The target was a DUF306 domain-containing protein from Leptomonas.

Target sequence: MKMSILFDKYNVEEFDSAPFTEHATVVFTKGEIGMMGLHAKVANVMSGDLHDQNHVLKGLVISTMMYGTETQMELERALSHGCDSGMAYKLRGGKVTLTTDSHTIVLTPQ

Starting binder sequence: MIKVKVIRNKKGRVRIVIRPPVAPDRFLVFAATVTNVDDDELDRLIRQLKKRAKKLAKEGENPLSKEEARRYYARPPDLEGDLFVEEVEE

This is the structural model for those sequences.
Amino acid sequence: MKMSILFDKYNVEEFDSAPFTEHATVVFTKGEIGMMGLHAKVANVMSGDLHDQNHVLKGLVISTMMYGTETQMELERALSHGCDSGMAYKLRGGKVTLTTDSHTIVLTPQ
Amino acid sequence: MIKVKVIRNKKGRVRIVIRPPVAPDRFLVFAATVTNVDDDELDRLIRQLKKRAKKLAKEGENPLSKEEARRYYARPPDLEGDLFVEEVEE
């Protein structure tokens, strides 16, 4: 499974096995060789470059510092931490599941 | 000129705060948090983050007014313990 299968625009459908009730998007784009661009919008814009090591995404992400709802902020913290510590990815039935050490995030194509 | 602030705690959490150039009374602030990085890696990450922040500022992330910043500016990153603050400028 190669990271390029993830290139697309997604909505966040689920967070920790529950429907995510805020509008949030994640875009994965082709970057430099071995890298994938991340652009997410929850309350804040979150942007960075990720690399893939054995089906785990990891990389440096920056975000704006706007106050969001508690639900939005929980997702942003999970995504930020996941990029720092590693997010396993799985593509199944068109949906991408990102799994961190403490959270799961399910993405559906737009 | 991009302004950079580095905030650390005793637990190895590091918050990098980047303010790209905007109009004097406008605010646009980005932050990243990393853990357990040495100084050489931190310098490299700061260079990468400055580049990303410039791109986002160019792509039209709207600067906030001073009043909007006061109202909507997020609380400081979740760093606990004694904080060490260092400002870095280009």

All structures and outcomes here were predicted by computer, and none was measured.

The first design, F30N/L56N, took the starting binder as its reference. Phe30, on the binder's third strand, had rested against target Ile62, Ser63 and Thr64, and Leu56, on its first helix, against target Ser47. The predicted grip on the target loosened sharply, and no reliable binding pose emerged. Two polar asparagines probably made poor substitutes for hydrophobic packing, though their effects could not be separated.

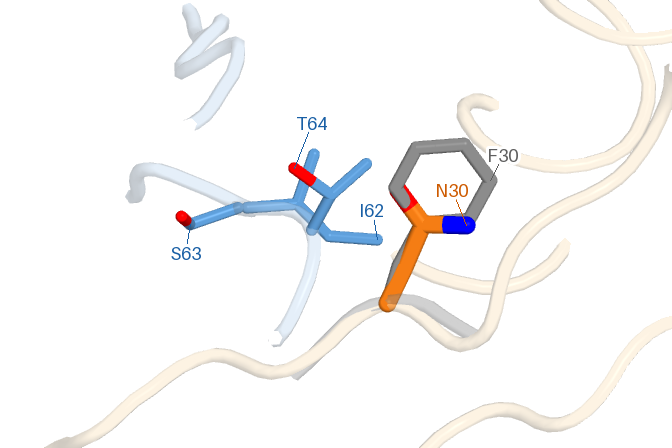
F30N beside target Ile62, Ser63 and Thr64, with the old side chain in gray, the new one in orange and target residues in blue. Each close-up shows one of several predicted models, with close polar atoms joined by dashes; a bond that most other predictions lack is treated as absent in the text.

T33S/V34N altered two third-strand residues that had only grazed target Asp84, with Val34 also brushing target Leu60. Predicted affinity fell, and the binder's placement became uncertain. Threonine and valine are beta-branched residues that favor strands, so replacing both may have weakened the strand itself.

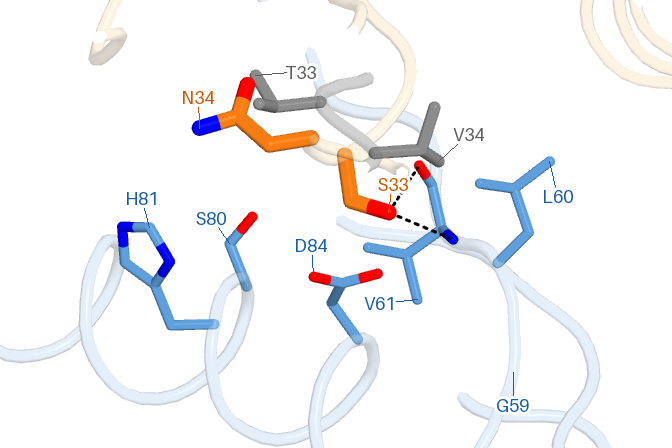
T33S/V34N near target Leu60, Val61, His81 and Asp84.

In A32E/A74L, third-strand Ala32 had lightly touched target Leu60, Val61 and Ile62, while second-helix Ala74 had just reached target Tyr67. The computed effect on binding was strongly unfavorable, leaving no trustworthy pose. A charged glutamate beside three hydrophobic residues was a plausible cause, although Leu74 may have contributed.

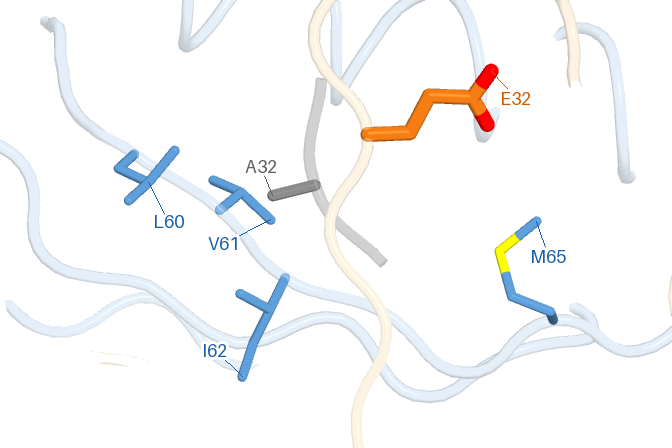
A32E beside target Leu60, Val61, Ile62 and Met65.

F30W/L49W enlarged two binder residues: Phe30, which had lain along target Ile62, Ser63 and Thr64, and first-helix Leu49, which had met target Leu60 and Ile62. The modelled hold became much weaker, and the binder could not be placed with confidence. Tryptophan is hydrophobic too, but two such large side chains probably overfilled the space around target Ile62.

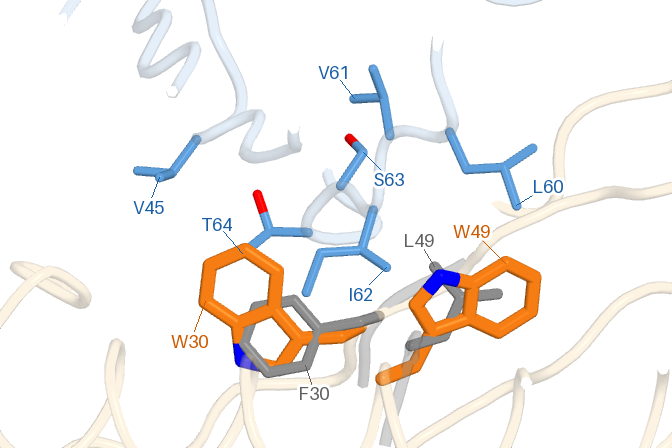
F30W/L49W with target Leu60, Ile62, Ser63 and Thr64.

Q48M/L56N changed the first helix, where Gln48 had skimmed target Leu60 and Leu56 had leaned on target Ser47. The design lost predicted affinity and gave no dependable pose. Its overlap with the first design cast suspicion on asparagine at binder position 56, without isolating that change.

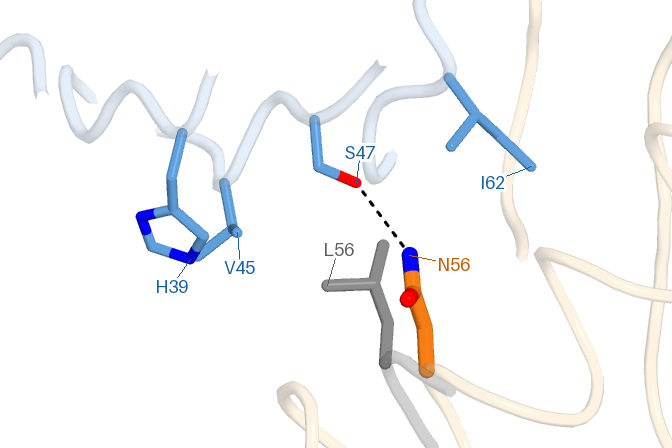
L56N near target His39, Val45, Ser47 and Ile62.

Next came A31V/L45K. Third-strand Ala31 had formed a backbone hydrogen bond with target Ser63 and touched target Met65, while first-helix Leu45 had met target Leu60. The expected effect on binding was favorable, and this design became the reference. Both new residues kept those contacts, and binder Gln48 settled against target Leu60. Valine may have steadied the strand, while lysine's long carbon chain could still serve for packing, but neither change could be credited alone.

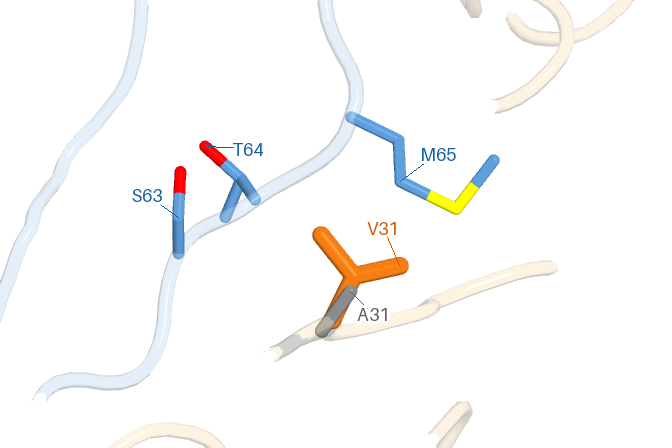
A31V alongside target Ser63, Thr64 and Met65.

Y72R replaced a second-helix tyrosine that had packed against target Met66 and shared a backbone hydrogen bond with target Tyr67. The predicted grip neither tightened nor loosened appreciably, so the reference stayed. Arginine made the same contacts, presumably because the bond used only backbone atoms and its long side chain could stand in for the ring.

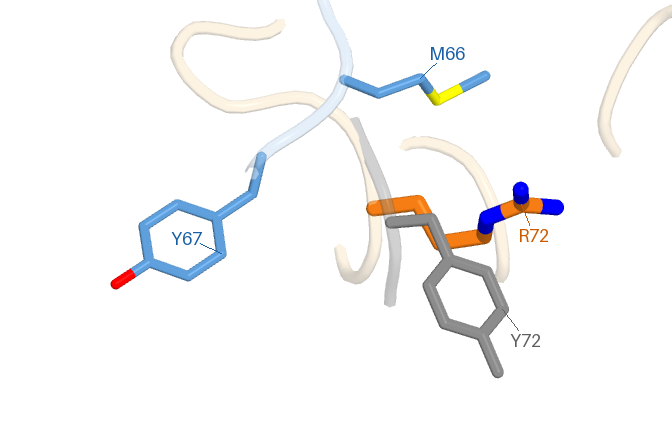
Y72R beside target Met66 and Tyr67.

In T35S/R52E, third-strand Thr35 had hydrogen-bonded to target Asp84. First-helix Arg52 had packed against target Ser47, Gly48 and Ile62, hydrogen-bonded to the first two, and formed a salt bridge with target Asp49. Predicted affinity rose, making this the reference.

Ser35 kept its bond to target Asp84 and added another through its backbone. Glu52 still engaged target Ser47 and Ile62, but put a negative charge near target Asp49. Elsewhere, binder Val29 gained a backbone bond with target Met65, Glu59 bonded to target His39, and Leu56 moved from target Ser47 to Val45, while Tyr72 released target Met66 and Tyr67. The added bonds may have outweighed the charge repulsion, though each change's share was unknown.

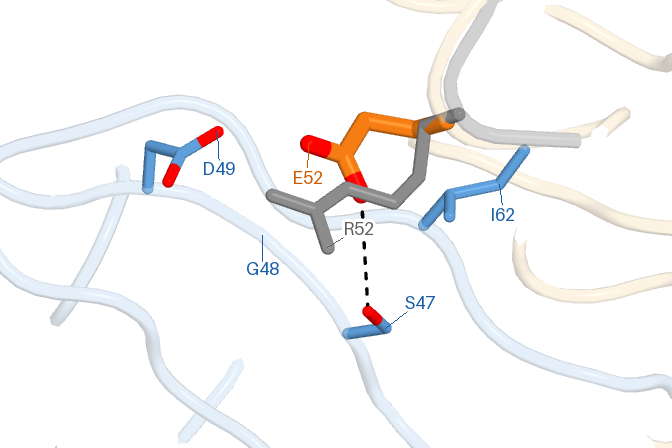
R52E with target Ser47, Gly48, Asp49 and Ile62.

K45I/N62D replaced Lys45, which had rested on target Leu60, and the loop residue Asn62. That asparagine had hydrogen-bonded to target Thr64 and the backbone of target Ala43, and packed against target Thr64 and Met66. The computed effect on binding was highly unfavorable. Ile45 still reached target Leu60, but Asp62 had no lasting contact, and binder Val29 and Glu59 lost their hydrogen bonds. Aspartate lacks asparagine's side-chain hydrogen-bond donor, which probably helped detach the loop.

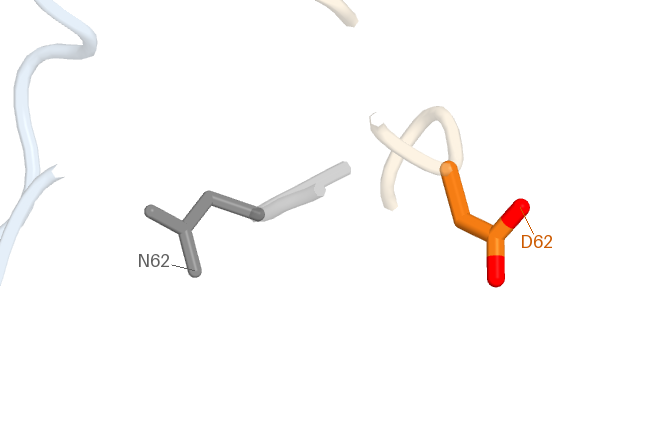
N62D, with the old binder laid onto the pose of K45I/N62D.

R13K/N62D paired the same change at Asn62, the partner of target Ala43, Thr64 and Met66, with one at second-strand Arg13, which had made no steady contact. The modelled grip slackened greatly. Neither new residue held the target. Binder Val29 and Glu59 again lost their bonds, and Glu61 lost a salt bridge to target Lys41. The repeated pattern pointed toward Asp62.

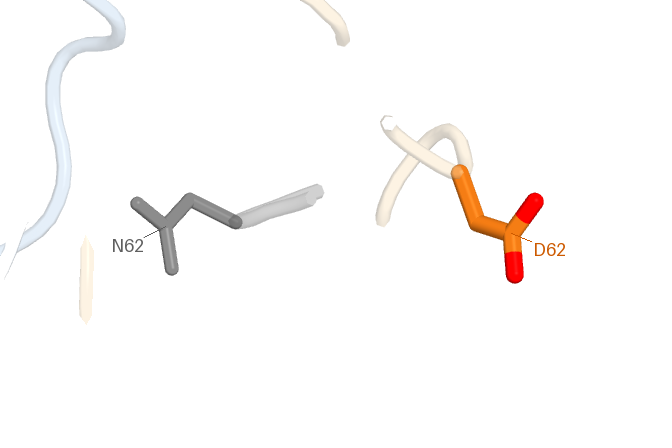
N62D, with the old binder overlaid on the pose of R13K/N62D.

L64F enlarged a binder loop residue that had only brushed target Met65. Predicted affinity dropped steeply. Phe64 packed against target Met66, but the pose shifted, costing the backbone bonds of binder Val29 and Ser35 and the bond from Glu59 to target His39. Making room for the ring apparently pulled the wider interface out of alignment.

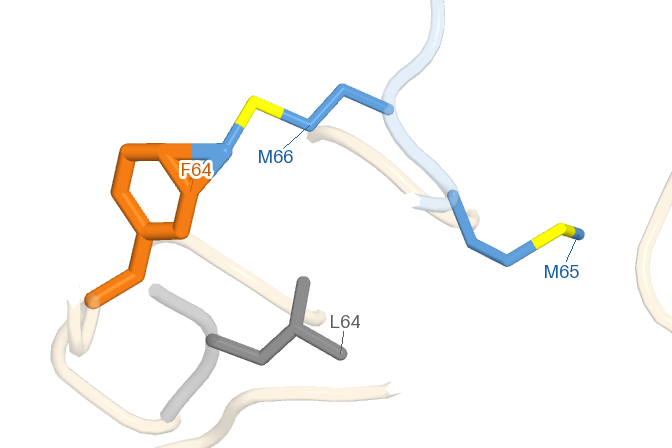
L64F next to target Met65 and Met66.

R13K/F30L changed Arg13, which had no regular target partner, and Phe30, which had covered target Ile62, Ser63 and Thor64. The expected effect on binding was about neutral, and the reference was kept. Lys13 just grazed target His81, and Leu30 preserved the ring's contacts, while binder Ile18, Ala32 and Leu56 closed in on target Ile62. Position 30 therefore seemed to need hydrophobic packing more than an aromatic ring.

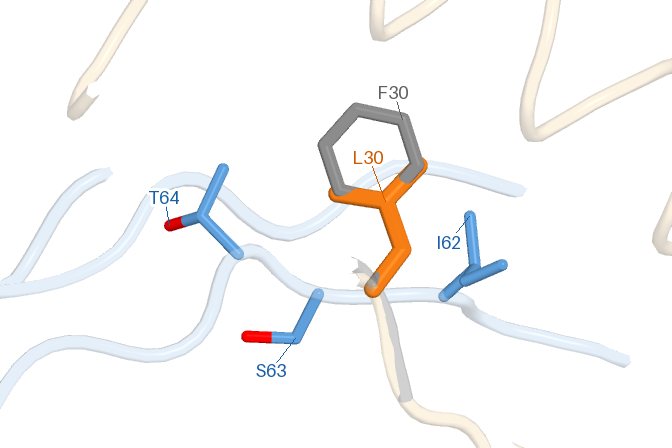
F30L against target Ile62, Ser63 and Thr64.

In I7T/L79F, first-strand Ile7 had made no steady contact, whereas loop residue Leu79 had packed against target Tyr67 and Met73 and bonded through its backbone to target Arg77. The predicted hold weakened. Neither new residue engaged the target consistently, and binder Glu59, Glu61 and Asn62 lost polar contacts. Phenylalanine may have fitted the leucine's site poorly, or Thr7 may have disturbed the binder's fold.

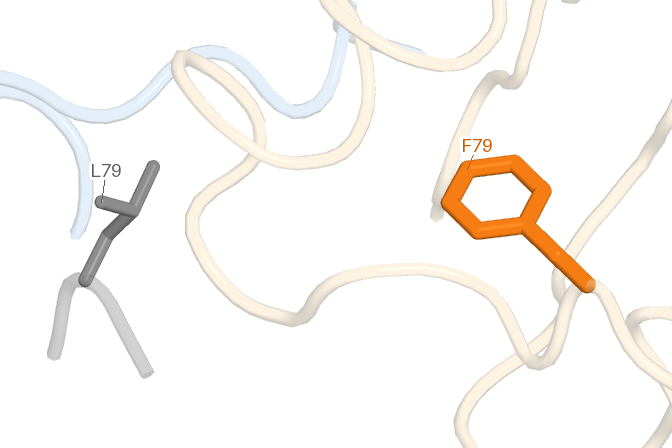
L79F, with the old binder superimposed on the new pose.

N62D was then tried alone, replacing the amide that had engaged target Ala43, Thr64 and Met66. Predicted affinity declined. Asp62 again found no stable partner, and the links to target His39 and Lys41 disappeared, supporting a role for Asn62 as a loop anchor. The loss was smaller than with K45I or R13K added, a difference the contacts did not clearly explain.

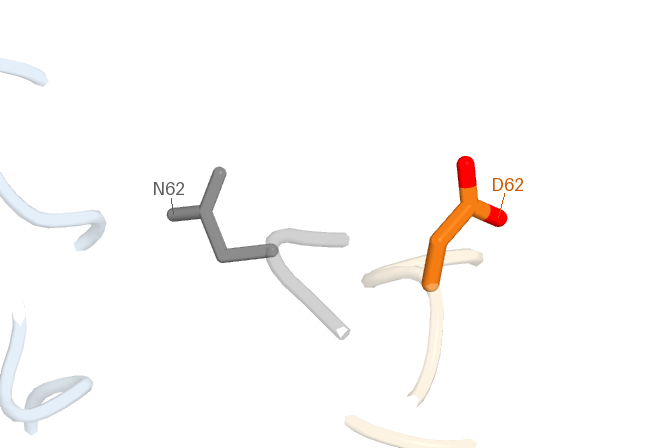
N62D alone, with the old binder laid onto the new pose.

A32E/E80R changed Ala32, in light contact with target Val61 and Ile62, and loop residue Glu80, which had lain against target Arg77. The computed effect on binding was severely unfavorable, with no credible pose. Glutamate again seemed ill suited to the hydrophobic surroundings of position 32, and Arg80 may also have repelled target Arg77.

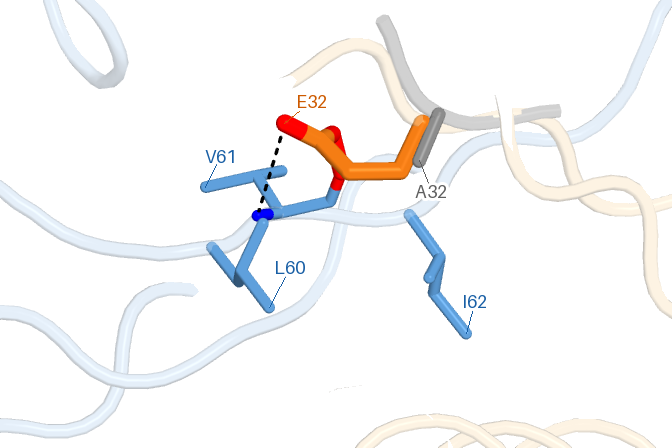
A32E near target Leu60, Val61 and Ile62.

Y72R returned on the current reference, in which Tyr72 had packed against target Met65. This time the predicted grip loosened. Arg72 touched target Met66 and formed a backbone bond with target Tyr67, but binder Val29 and Glu59 lost their bonds and Leu56 left target Val45. A previously neutral change had probably become costly because it disrupted contacts that the earlier reference lacked.

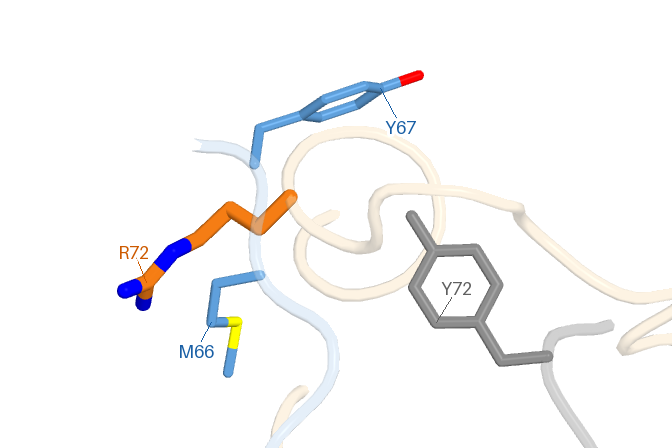
Y72R by target Met66 and Tyr67, with the old binder overlaid on the new pose.

In I18F/Q48I, second-strand Ile18 had scarcely reached target Ile62, and Gln48 had rested on target Leu60. Predicted affinity stayed about level, so neither change was carried forward. Ile48 kept its contact, and binder Phe18, Ala32 and Leu56 all packed against target Ile62. The contacts did not explain why the extra packing brought no benefit.

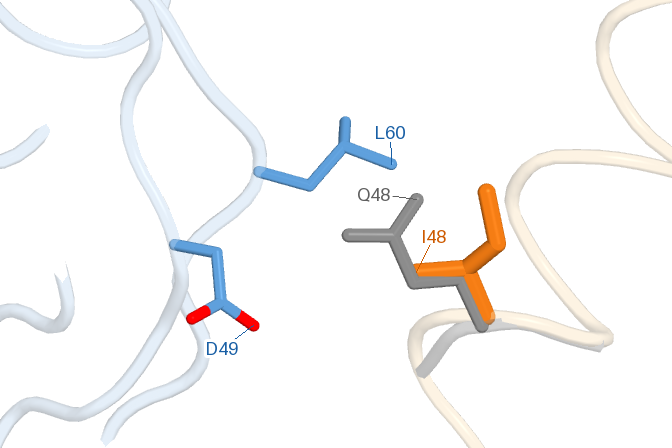
Q48I beside target Asp49 and Leu60.

L49A trimmed the first-helix leucine that had pressed on target Leu60 and Ile62. The expected effect on binding was favorable, and the design became the reference. Ala49 only brushed those residues, but binder Ala32 now packed against target Ile62, Leu56 reached target Ser47, and Lys51 formed a salt bridge with target Glu32. Binder Val29 lost its backbone bond. The smaller side chain may have let the helix and strand settle more comfortably, consistent with the poor result when tryptophan was tried here alongside F30W.

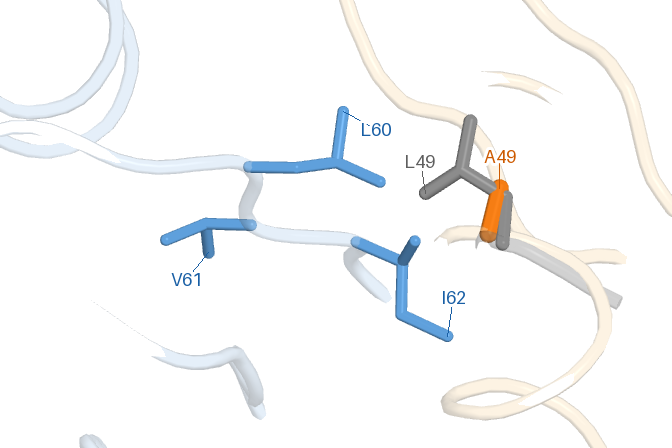
L49A with target Leu60, Val61 and Ile62.

This last design was the best overall. It carried A31V/T35S/L45K/L49A/R52E, had a confidently modelled interface, and was predicted to bind far better than the starting binder.

Final sequence: MIKVKVIRNKKGRVRIVIRPPVAPDRFLVFVATVSNVDDDELDRKIRQAKKEAKKLAKEGENPLSKEEARRYYARPPDLEGDLFVEEVEE

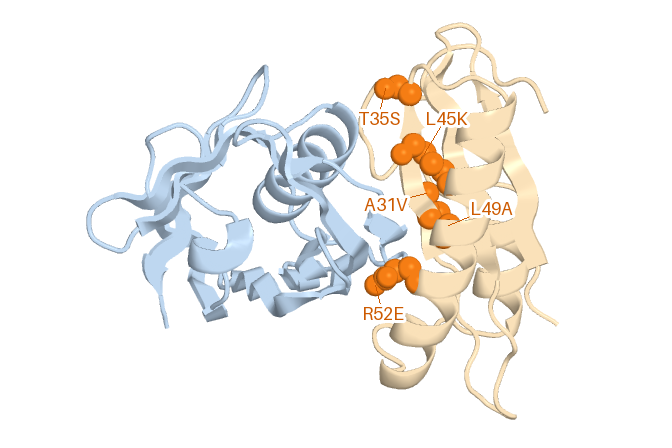
The whole final complex, with the target in pale blue, the binder in pale orange and side chains that differ from the start as orange spheres.

Taken together, the predictions favored a binder strand paired with the target backbone at Ser63 and flanked by moderately sized hydrophobic side chains over target Ile62 and Met65. On the binder, that meant phenylalanine or leucine at 30, valine at 29 and 31, and alanine at 32, with Ser35 bonding to target Asp84. On the first helix, they favored a small residue at 49 and leucine at 56, with Lys45 and Gln48 covering target Leu60 and Glu52 bonding to target Ser47. Val31, Ser35, Lys45 and Glu52 were supported only as parts of paired changes.

Around this center, the clearest polar preference was for the amide of binder Asn62, bonded to target Ala43 and Thr64. The best model also joined binder Lys51, Glu59 and Glu61 to target Glu32, His39 and Lys41, respectively, and set Leu79 against target Met65, Tyr67 and Met73.

The predictions disfavored binder Asp62, Phe64 and, in the later interface, Arg72. Paired changes argued less firmly against glutamate at 32, asparagine at 30 or 56, tryptophan at 30 and 49, phenylalanine at 79, arginine at 80, and loss of beta-branching at 33 and 34. In general, they favored preserving the surrounding hydrogen bonds over adding bulk for a new local contact.